Student: The target is a bacterial DUF4440 domain-containing protein: MKKAILLAAIAATTACTSLHVPPSNAELKQQVADTERAFAGTMAKRDHQAFVTFLADETIFYSGSKALRGKDTVAAEWKAFYEKPEAPFSWEPDQVEVLDSGTLAHSSGPVRDPQGKVTARFNSVWRLEAPGKWRIVFDKGERVCDCKKQ

The starting binder is a nanobody: EVQLVESGGGLVQPGGSLRLSCAASGRTFSIPTMAWYRQAPGKGRELVAGINYFSVTNYADSVKGRFTISRDNAKNTLYLQMNSLRPEDTAVYYCAAATEYDFVPSVVTEEDYDYWGQGTLVTVSS

Folding the sequences together gives this model.
């Protein structure tokens, strides 16, 4: 009778330690990479409504030096990219970093035309809005420059 | 450095059609955003149509439904198909290019274009 109570207490403390482990930085990097791939997947699937679900309410997308401010504006301006049956471009992440706080992440990678030519790199900033739920707060592309020295 | 050369202008009767071309040269990458502008004698230069690398377009209200902008990225060539031409379409037509970033064409202003062609004259007269 005397030692059975001590064994139950030890088992309870062991079970409690595994329930609330926060994601590691490496796990958060994988979440962001998967989120970016799903975001890019909306273009391949021609799914504008799914695209909108990735936008933070206050998101900012750049078009050159101009800022498209807010989810409704970005959704409206990007709708034209989703209207034809063929995707006008594709992208995939090749770099992901997550702040040590785990609250913000940056992803980037190549943007390709339908023939597979790299034309730009995207840059996304993702905000963690709930466990496993990232929304894009900034988007800015940069053109691949033919900047070979002459 | 990008050079733009327009062609295809000329004299046409009202209701006629013309197709303008703009050949871009001087770089090996595709130009992100291009546009057609026009300027009638004694007037300011105005947007006709814009297009980005992915063929997303915008049009001035005065040409919507009559003009079609397009591009061939493999040839670095911009086109303007002008149908149902009117005397008020008489102008010098300019090709323009913005090379720094992709633009959503509806938010682009004249100051955003880095390179301009010499222009091609379109005269619509009976």
């Amino acid at each position: 009778m005397k030692k059975a109570i001590l064994l139950a207490a030890i088992a309870a403390t062991t079970a409690c330690t595994s329930l609330h482990v926060p994601p590691s930085n490496a796990e958060l990097k994988q979440q962001v990479a998967d989120t970016e791939r799903a975001f890019a997947g909306t273009m391949a699937k021609r799914d504008h409504q799914a695209f909108v679900t990735f936008l933070a309410d206050e998101t900012i997308f750049y078009s050159g030096s101009k800022a498209l401010r807010g989810k409704d504006t970005v959704a409206a301006e990007w709708k034209a990219f989703y209207e034809k049956p063929e995707a006008p471009f594709s992208w995939e992440p090749d770099q992901v970093e997550v702040l040590d706080s785990g609250t913000l992440a940056h992803s980037s990678g190549p943007v390709r035309d339908p023939q597979g030519k790299v034309t730009a790199r995207f840059n996304s900033v993702w905000r963690l809005e709930a466990p496993g739920k990232w929304r894009i707060v900034f988007d800015k592309g940069e053109r691949v420059c033919d900047c070979k020295k002459q | 450095e990008v050079q733009l050369v327009e062609s295809g202008g000329g004299l046409v009767q009202p209701g006629g059609s013309l197709r303008l071309s703009c050949a871009a040269s001087g770089r090996t990458f595709s130009i992100p955003t291009m546009a057609w502008y026009r300027q009638a004698p004694g007037k300011g230069r105005e947007l006709v149509a814009g297009i980005n690398y992915f063929s997303v377009t915008n049009y001035a209200d005065s040409v919507k439904g009559r003009f079609t902008i397009s591009r061939d990225n493999a040839k670095n060539t911009l086109y303007l198909q002008m149908n149902s031409l009117r005397p008020e379409d008489t102008a010098v037509y300019y090709c323009a290019a913005a090379t720094e970033y992709d633009f959503v064409p509806s938010v682009v202003t004249e100051e955003d274009y880095d390179y301009w062609g010499q222009g091609t004259l379109v005269t619509v007269s009976s």

Tutor: Every structure and outcome here is predicted, and none comes from measurement.

Student: Numbering each chain sequentially, the first round changes the binder with T28→N in CDR1 and F103→S in CDR3. T28 has no steady target contact, and F103 grazes target S63. Worth it?

Tutor: Probably not; binding is predicted to fall. No reliable pose emerges, so contacts cannot explain why. The starting design remains the parent, the best design so far.

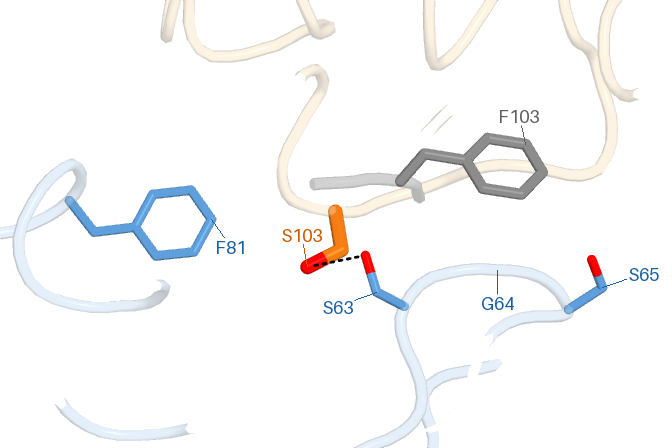
F103→S near target S63, G64 and F81, with the old side chain gray, the new one orange and target residues blue. Dashes in these pictures mark polar contacts in a single prediction; the discussion ignores those that don't recur across predictions.

Student: Next come F54→Y in CDR2 and D102→F in CDR3. F54 rests against target P88 and F89, while D102 skims target S63 and G64. Does binding improve over the parent?

Tutor: Yes, predicted binding improves greatly, and both changes carry forward. Y54 keeps the old contacts and also touches and hydrogen-bonds to target T119. F102 lies against target K66, whose long hydrocarbon stem may suit a ring. Binder F29 now meets target R143, and binder E100 meets target G64 and S65. This round cannot apportion the credit.

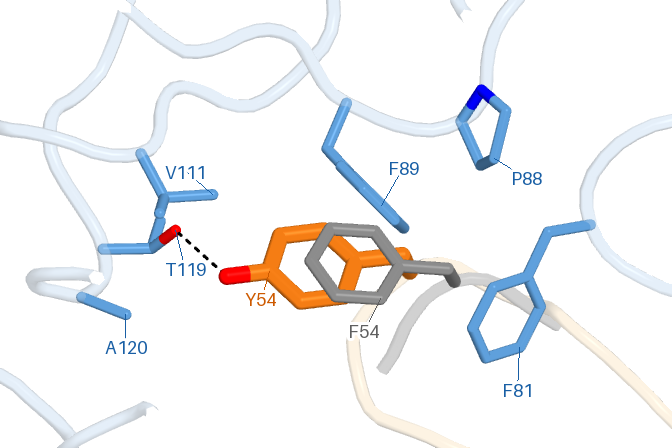
F54→Y among target P88, F89 and T119.

Student: Binder T28 brushes target D146, and T57 in CDR2 brushes target A80. Is T28→R with T57→L a gain, a loss or neutral?

Tutor: A predicted loss, so the parent stays. R28 hydrogen-bonds to the backbone of target K149, and L57 just reaches target K84. These contacts do not explain the decline; an added hydrogen bond guarantees nothing.

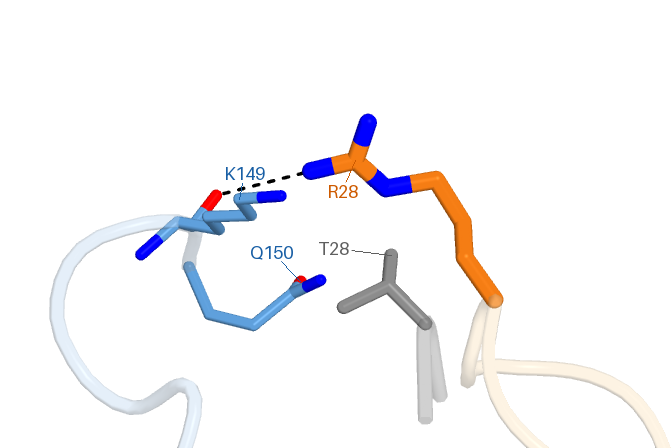
T28→R beside target K149 and Q150.

Student: In CDR3, F102 leans on target K66 and P105 grazes target F81. What do F102→L and P105→W do to complex formation?

Tutor: It is predicted to be strongly disfavoured, and neither is kept. L102 only skims target S63 and G64, and W105 finds no lasting partner. Binder F103 gains target S63 but loses F89, and binder F29 leaves target R143. Losing the ring at 102, or a proline that shapes the loop, could be responsible.

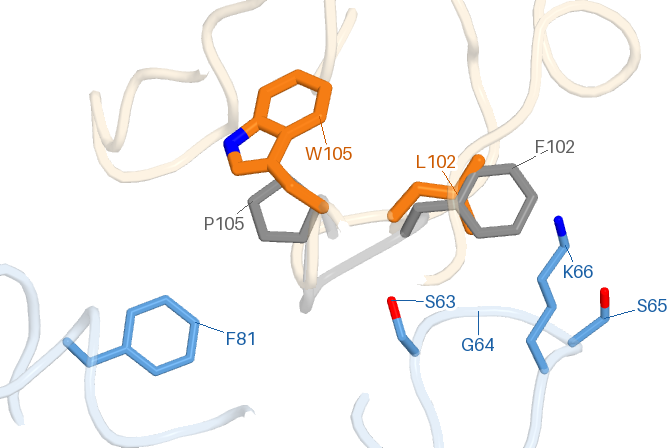
F102→L and P105→W near target S63, G64, K66 and F81.

Student: I'm thinking about F102→Q with V104→R. Binder F102 contacts target K66, while V104 sits against target S63, E77 and F81, its backbone hydrogen-bonded to S63. Worth it?

Tutor: Probably not; binding is predicted to fall sharply, so the parent stands. There is no dependable pose to inspect. Both changes replace nonpolar side chains with polar ones, and arginine may be too long here despite the nearby target glutamate.

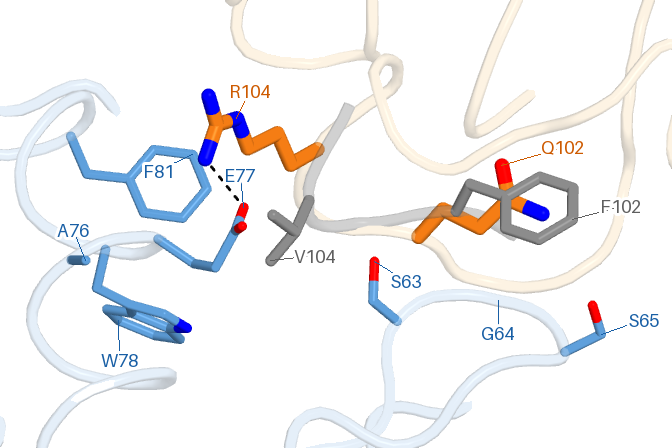
V104→R and F102→Q near target S63, E77, W78 and F81.

Student: F29 in CDR1 rests on target R143. Compared with the parent, does F29→S bind better?

Tutor: No, predicted binding is on a par, and the parent is retained. S29 only brushes target D146, which suggests that the ring's contact with R143 is dispensable.

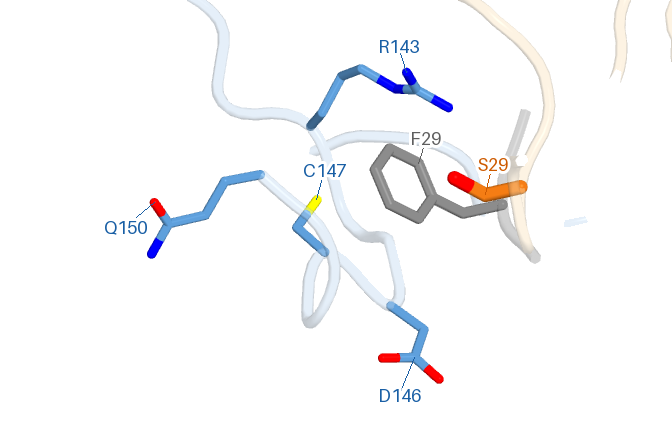
F29→S near target R143 and D146.

Student: S55 in CDR2 grazes target K84. E100 in CDR3 lies against target G64 and S65, hydrogen-bonding to the serine's backbone and side chain. How would you label S55→E with E100→H?

Tutor: A large predicted loss, so both are dropped. E55 still only grazes K84, and H100 has no steady contact, although binder F102 gains target G64. The lost hydrogen bonds are a plausible cause, since a carboxylate can accept from both backbone NH and hydroxyl groups, but E55 may contribute.

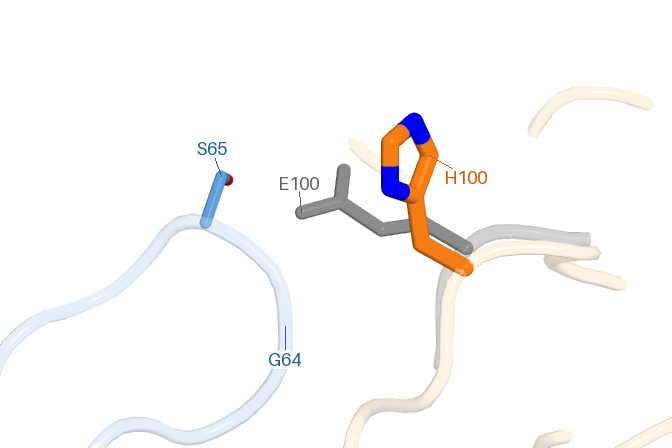
E100→H beside target G64 and S65.

Student: Binder Y54 touches target P88, F89 and T119, with a hydrogen bond to T119. What is the prediction for complex formation with Y54→G?

Tutor: It is expected to be about unaffected, and the parent keeps Y54. G54 scarcely reaches target D113 and T119. Binder V56 shifts from target P88 to F89, binder V104 and P105 gain target W78 and F81 respectively, and binder F29 loses target R143. Repacking may compensate for the missing ring. This also hints that D102→F supplies much of the earlier gain.

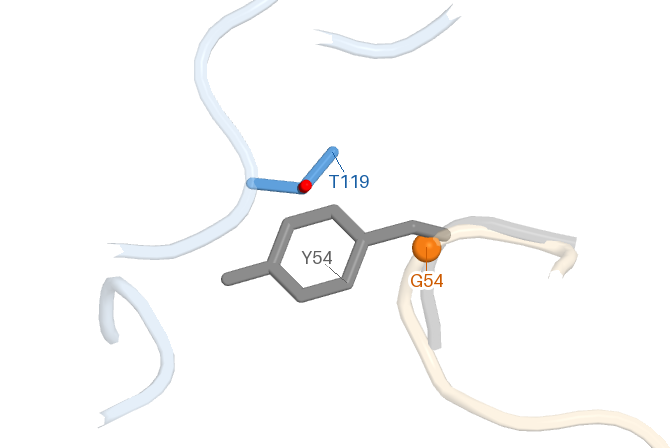
Y54→G near target T119, with the old binder laid onto the new pose.

Student: Binder F103 nestles against target W78, F81 and F89, and its backbone hydrogen-bonds to target S63. Is F103→L worth making?

Tutor: Probably, yes. A gain in binding is predicted, and this becomes the parent. L103 keeps the same partners and hydrogen bond, so contacts alone do not explain it. A smaller, still hydrophobic side chain may fit more comfortably among those aromatic rings.

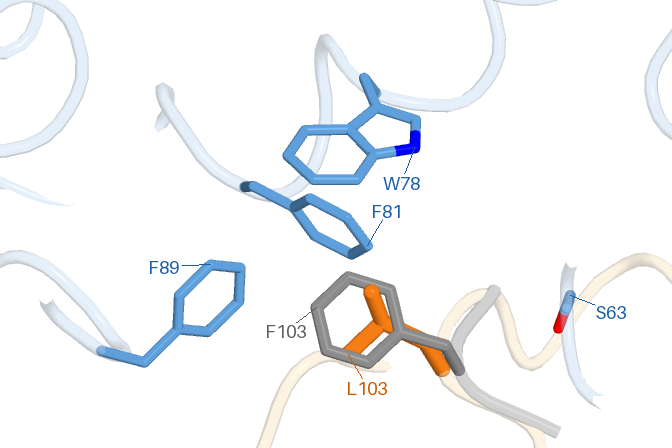
F103→L among target S63, W78, F81 and F89.

Student: In this parent, binder F29 has no stable target contact. Does F29→E improve binding?

Tutor: No, modelled binding is much the same, and the change is not kept. E29 lightly touches target R143, C145 and D146. No salt bridge to the arginine appears, so the added charge seems to offer little.

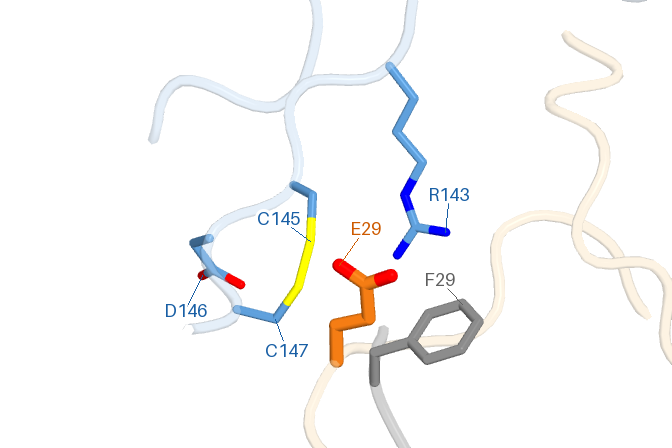
F29→E near target R143, C145 and D146.

Student: R27 in CDR1 lies against target Q150. Gain, loss or neutral for R27→S?

Tutor: Neutral, by prediction, so the parent stays. S27 has no persistent contact, while binder V104 picks up target L68. Q150 ends the target chain and may be too mobile to provide much grip.

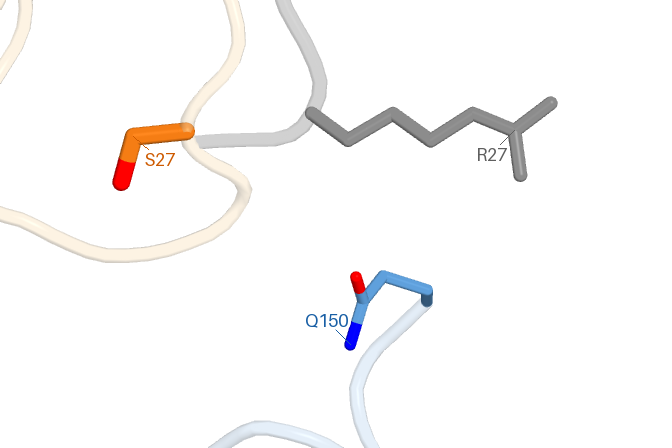
R27→S beside target Q150.

Student: P32 in CDR1 sits against target R143. How does P32→N affect complex formation?

Tutor: It is predicted to be favoured, and N32 joins the parent. Asparagine hydrogen-bonds to R143, as does the backbone of binder I31, and binder V104 gains target L68. An amide oxygen suits arginine's hydrogen-bond donors, and removing proline may let the neighbouring backbone turn toward them.

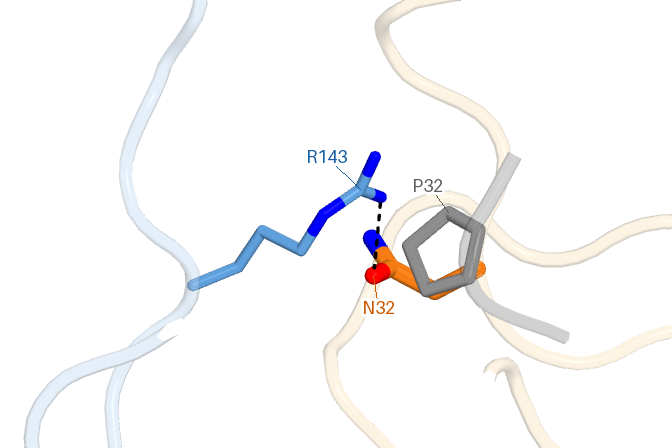
P32→N beside target R143.

Student: Binder L103 contacts target W78 and F81, with a backbone hydrogen bond to target S63. Would L103→N be worthwhile?

Tutor: Probably not; weaker binding is predicted, so leucine stays. N103 keeps the backbone bond but loses the aromatic contacts, suggesting that this patch needs nonpolar character as well as suitable size. Binder I31, N32 and Y53 also lose their hold on target R143. New backbone hydrogen bonds, from binder S30 to target R143 and binder V107 to target K66, apparently fail to compensate.

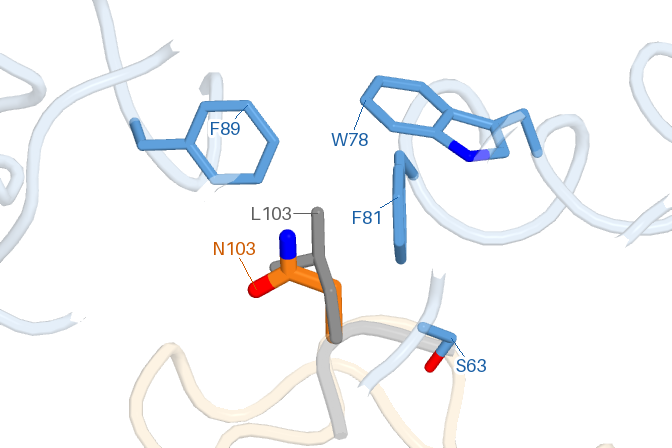
L103→N among target S63, W78, F81 and F89.

Student: Binder T57 makes only glancing contact with target A80. Does T57→Y bind better than the parent?

Tutor: No, computed binding is about level, and T57 remains. Y57 settles against target K84, but that extra contact seems to add little.

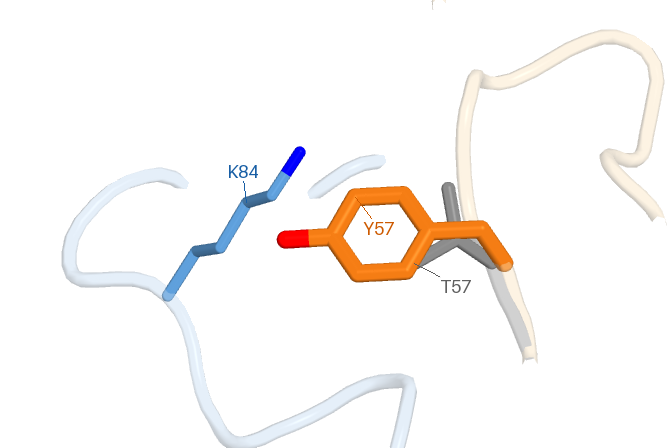
T57→Y beside target K84.

Student: V56 in CDR2 touches target A80, F81 and P88. Y101 in CDR3 lies across target A120, G141, E142 and R143, and shares a backbone-to-backbone hydrogen bond with target G64. Which label fits V56→I with Y101→E?

Tutor: Loss, predicted to be large, so neither carries forward. I56 retains F81 and P88, while E101 keeps only the backbone bond. Binder I31 also loses target R143, and binder V107 loses target L68. Trading a broad ring for a negative charge near target E142 is a likely cause, though the changes are not separated.

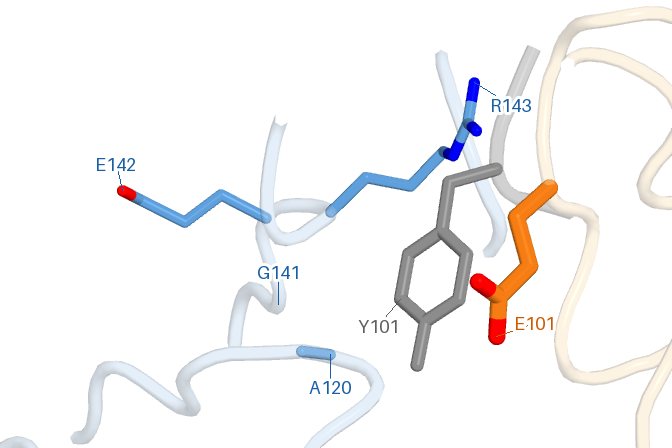
Y101→E near target A120, G141, E142 and R143.

Student: Binder R27 now hydrogen-bonds to target Q150. What should R27→Q do to complex formation?

Tutor: It is predicted to leave it essentially unaffected, and the parent stands. Q27 makes no steady contact. As with serine here, letting go of Q150 appears to cost little.

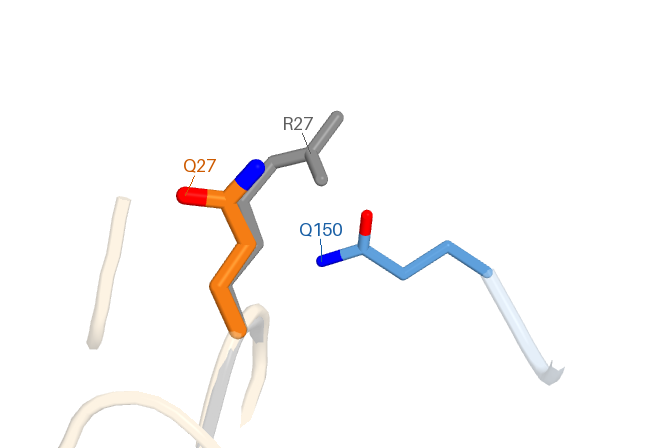
R27→Q beside target Q150.

Student: Consider S55→K with L103→F. Binder S55 skims target K84, and L103 rests on target W78 and F81, its backbone bonded to target S63. Worth it?

Tutor: Probably not; binding is predicted to decline, so both are left out. K55 still only skims K84, while F103 keeps leucine's contacts and adds target F89. The result agrees with the earlier preference for leucine, though placing lysine near lysine could also hurt.

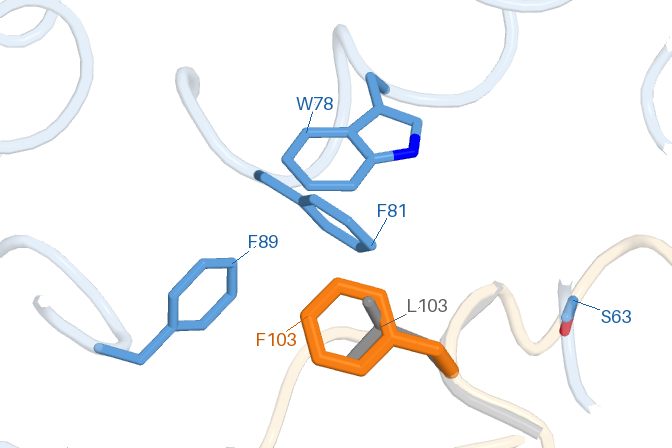
L103→F among target S63, W78, F81 and F89.

Student: Which design ranks highest overall?

Tutor: The one carrying P32→N, F54→Y, D102→F and F103→L. Its interface is confidently modelled, and it is predicted to bind far better than the start: EVQLVESGGGLVQPGGSLRLSCAASGRTFSINTMAWYRQAPGKGRELVAGINYYSVTNYADSVKGRFTISRDNAKNTLYLQMNSLRPEDTAVYYCAAATEYFLVPSVVTEEDYDYWGQGTLVTVSS

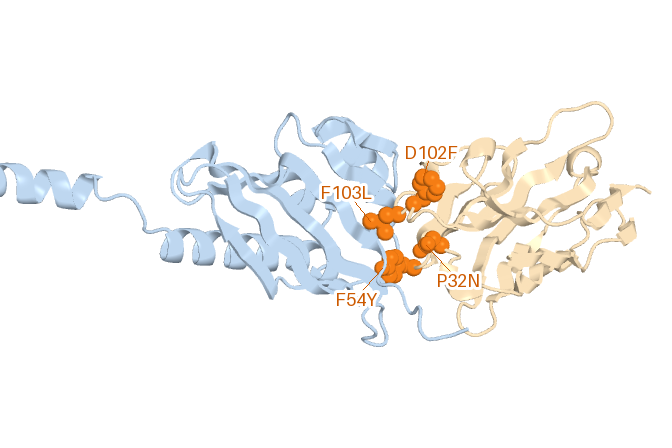
The whole final complex, with the target pale blue, the binder pale orange and side chains that differ from the start as orange spheres.

Student: What does this target want from a binder?

Tutor: The predictions favour an interface carried by CDR3. At binder 103, against target W78 and F81, leucine outranks both bulkier phenylalanine and polar asparagine. Paired changes point less directly to a hydrogen-bonding carboxylate at 100 for target S65, an aromatic ring at 101 across the target's strands, another at 102 against target K66, and a compact nonpolar residue at 104. In CDR1, they favour an acceptor such as N32 for target R143.

The model also shows CDR3 backbone bonds to target S63 and G64. Binder S106 hydrogen-bonds to target E77 and binder D112 forms a salt bridge with target K66, but neither is varied.

Single changes at binder 27, 29, 54 and 57 make little predicted difference, even when contacts come or go. The predictions favour preserving E100 and probably P105, and avoiding charged or strongly polar replacements from 101 through 104.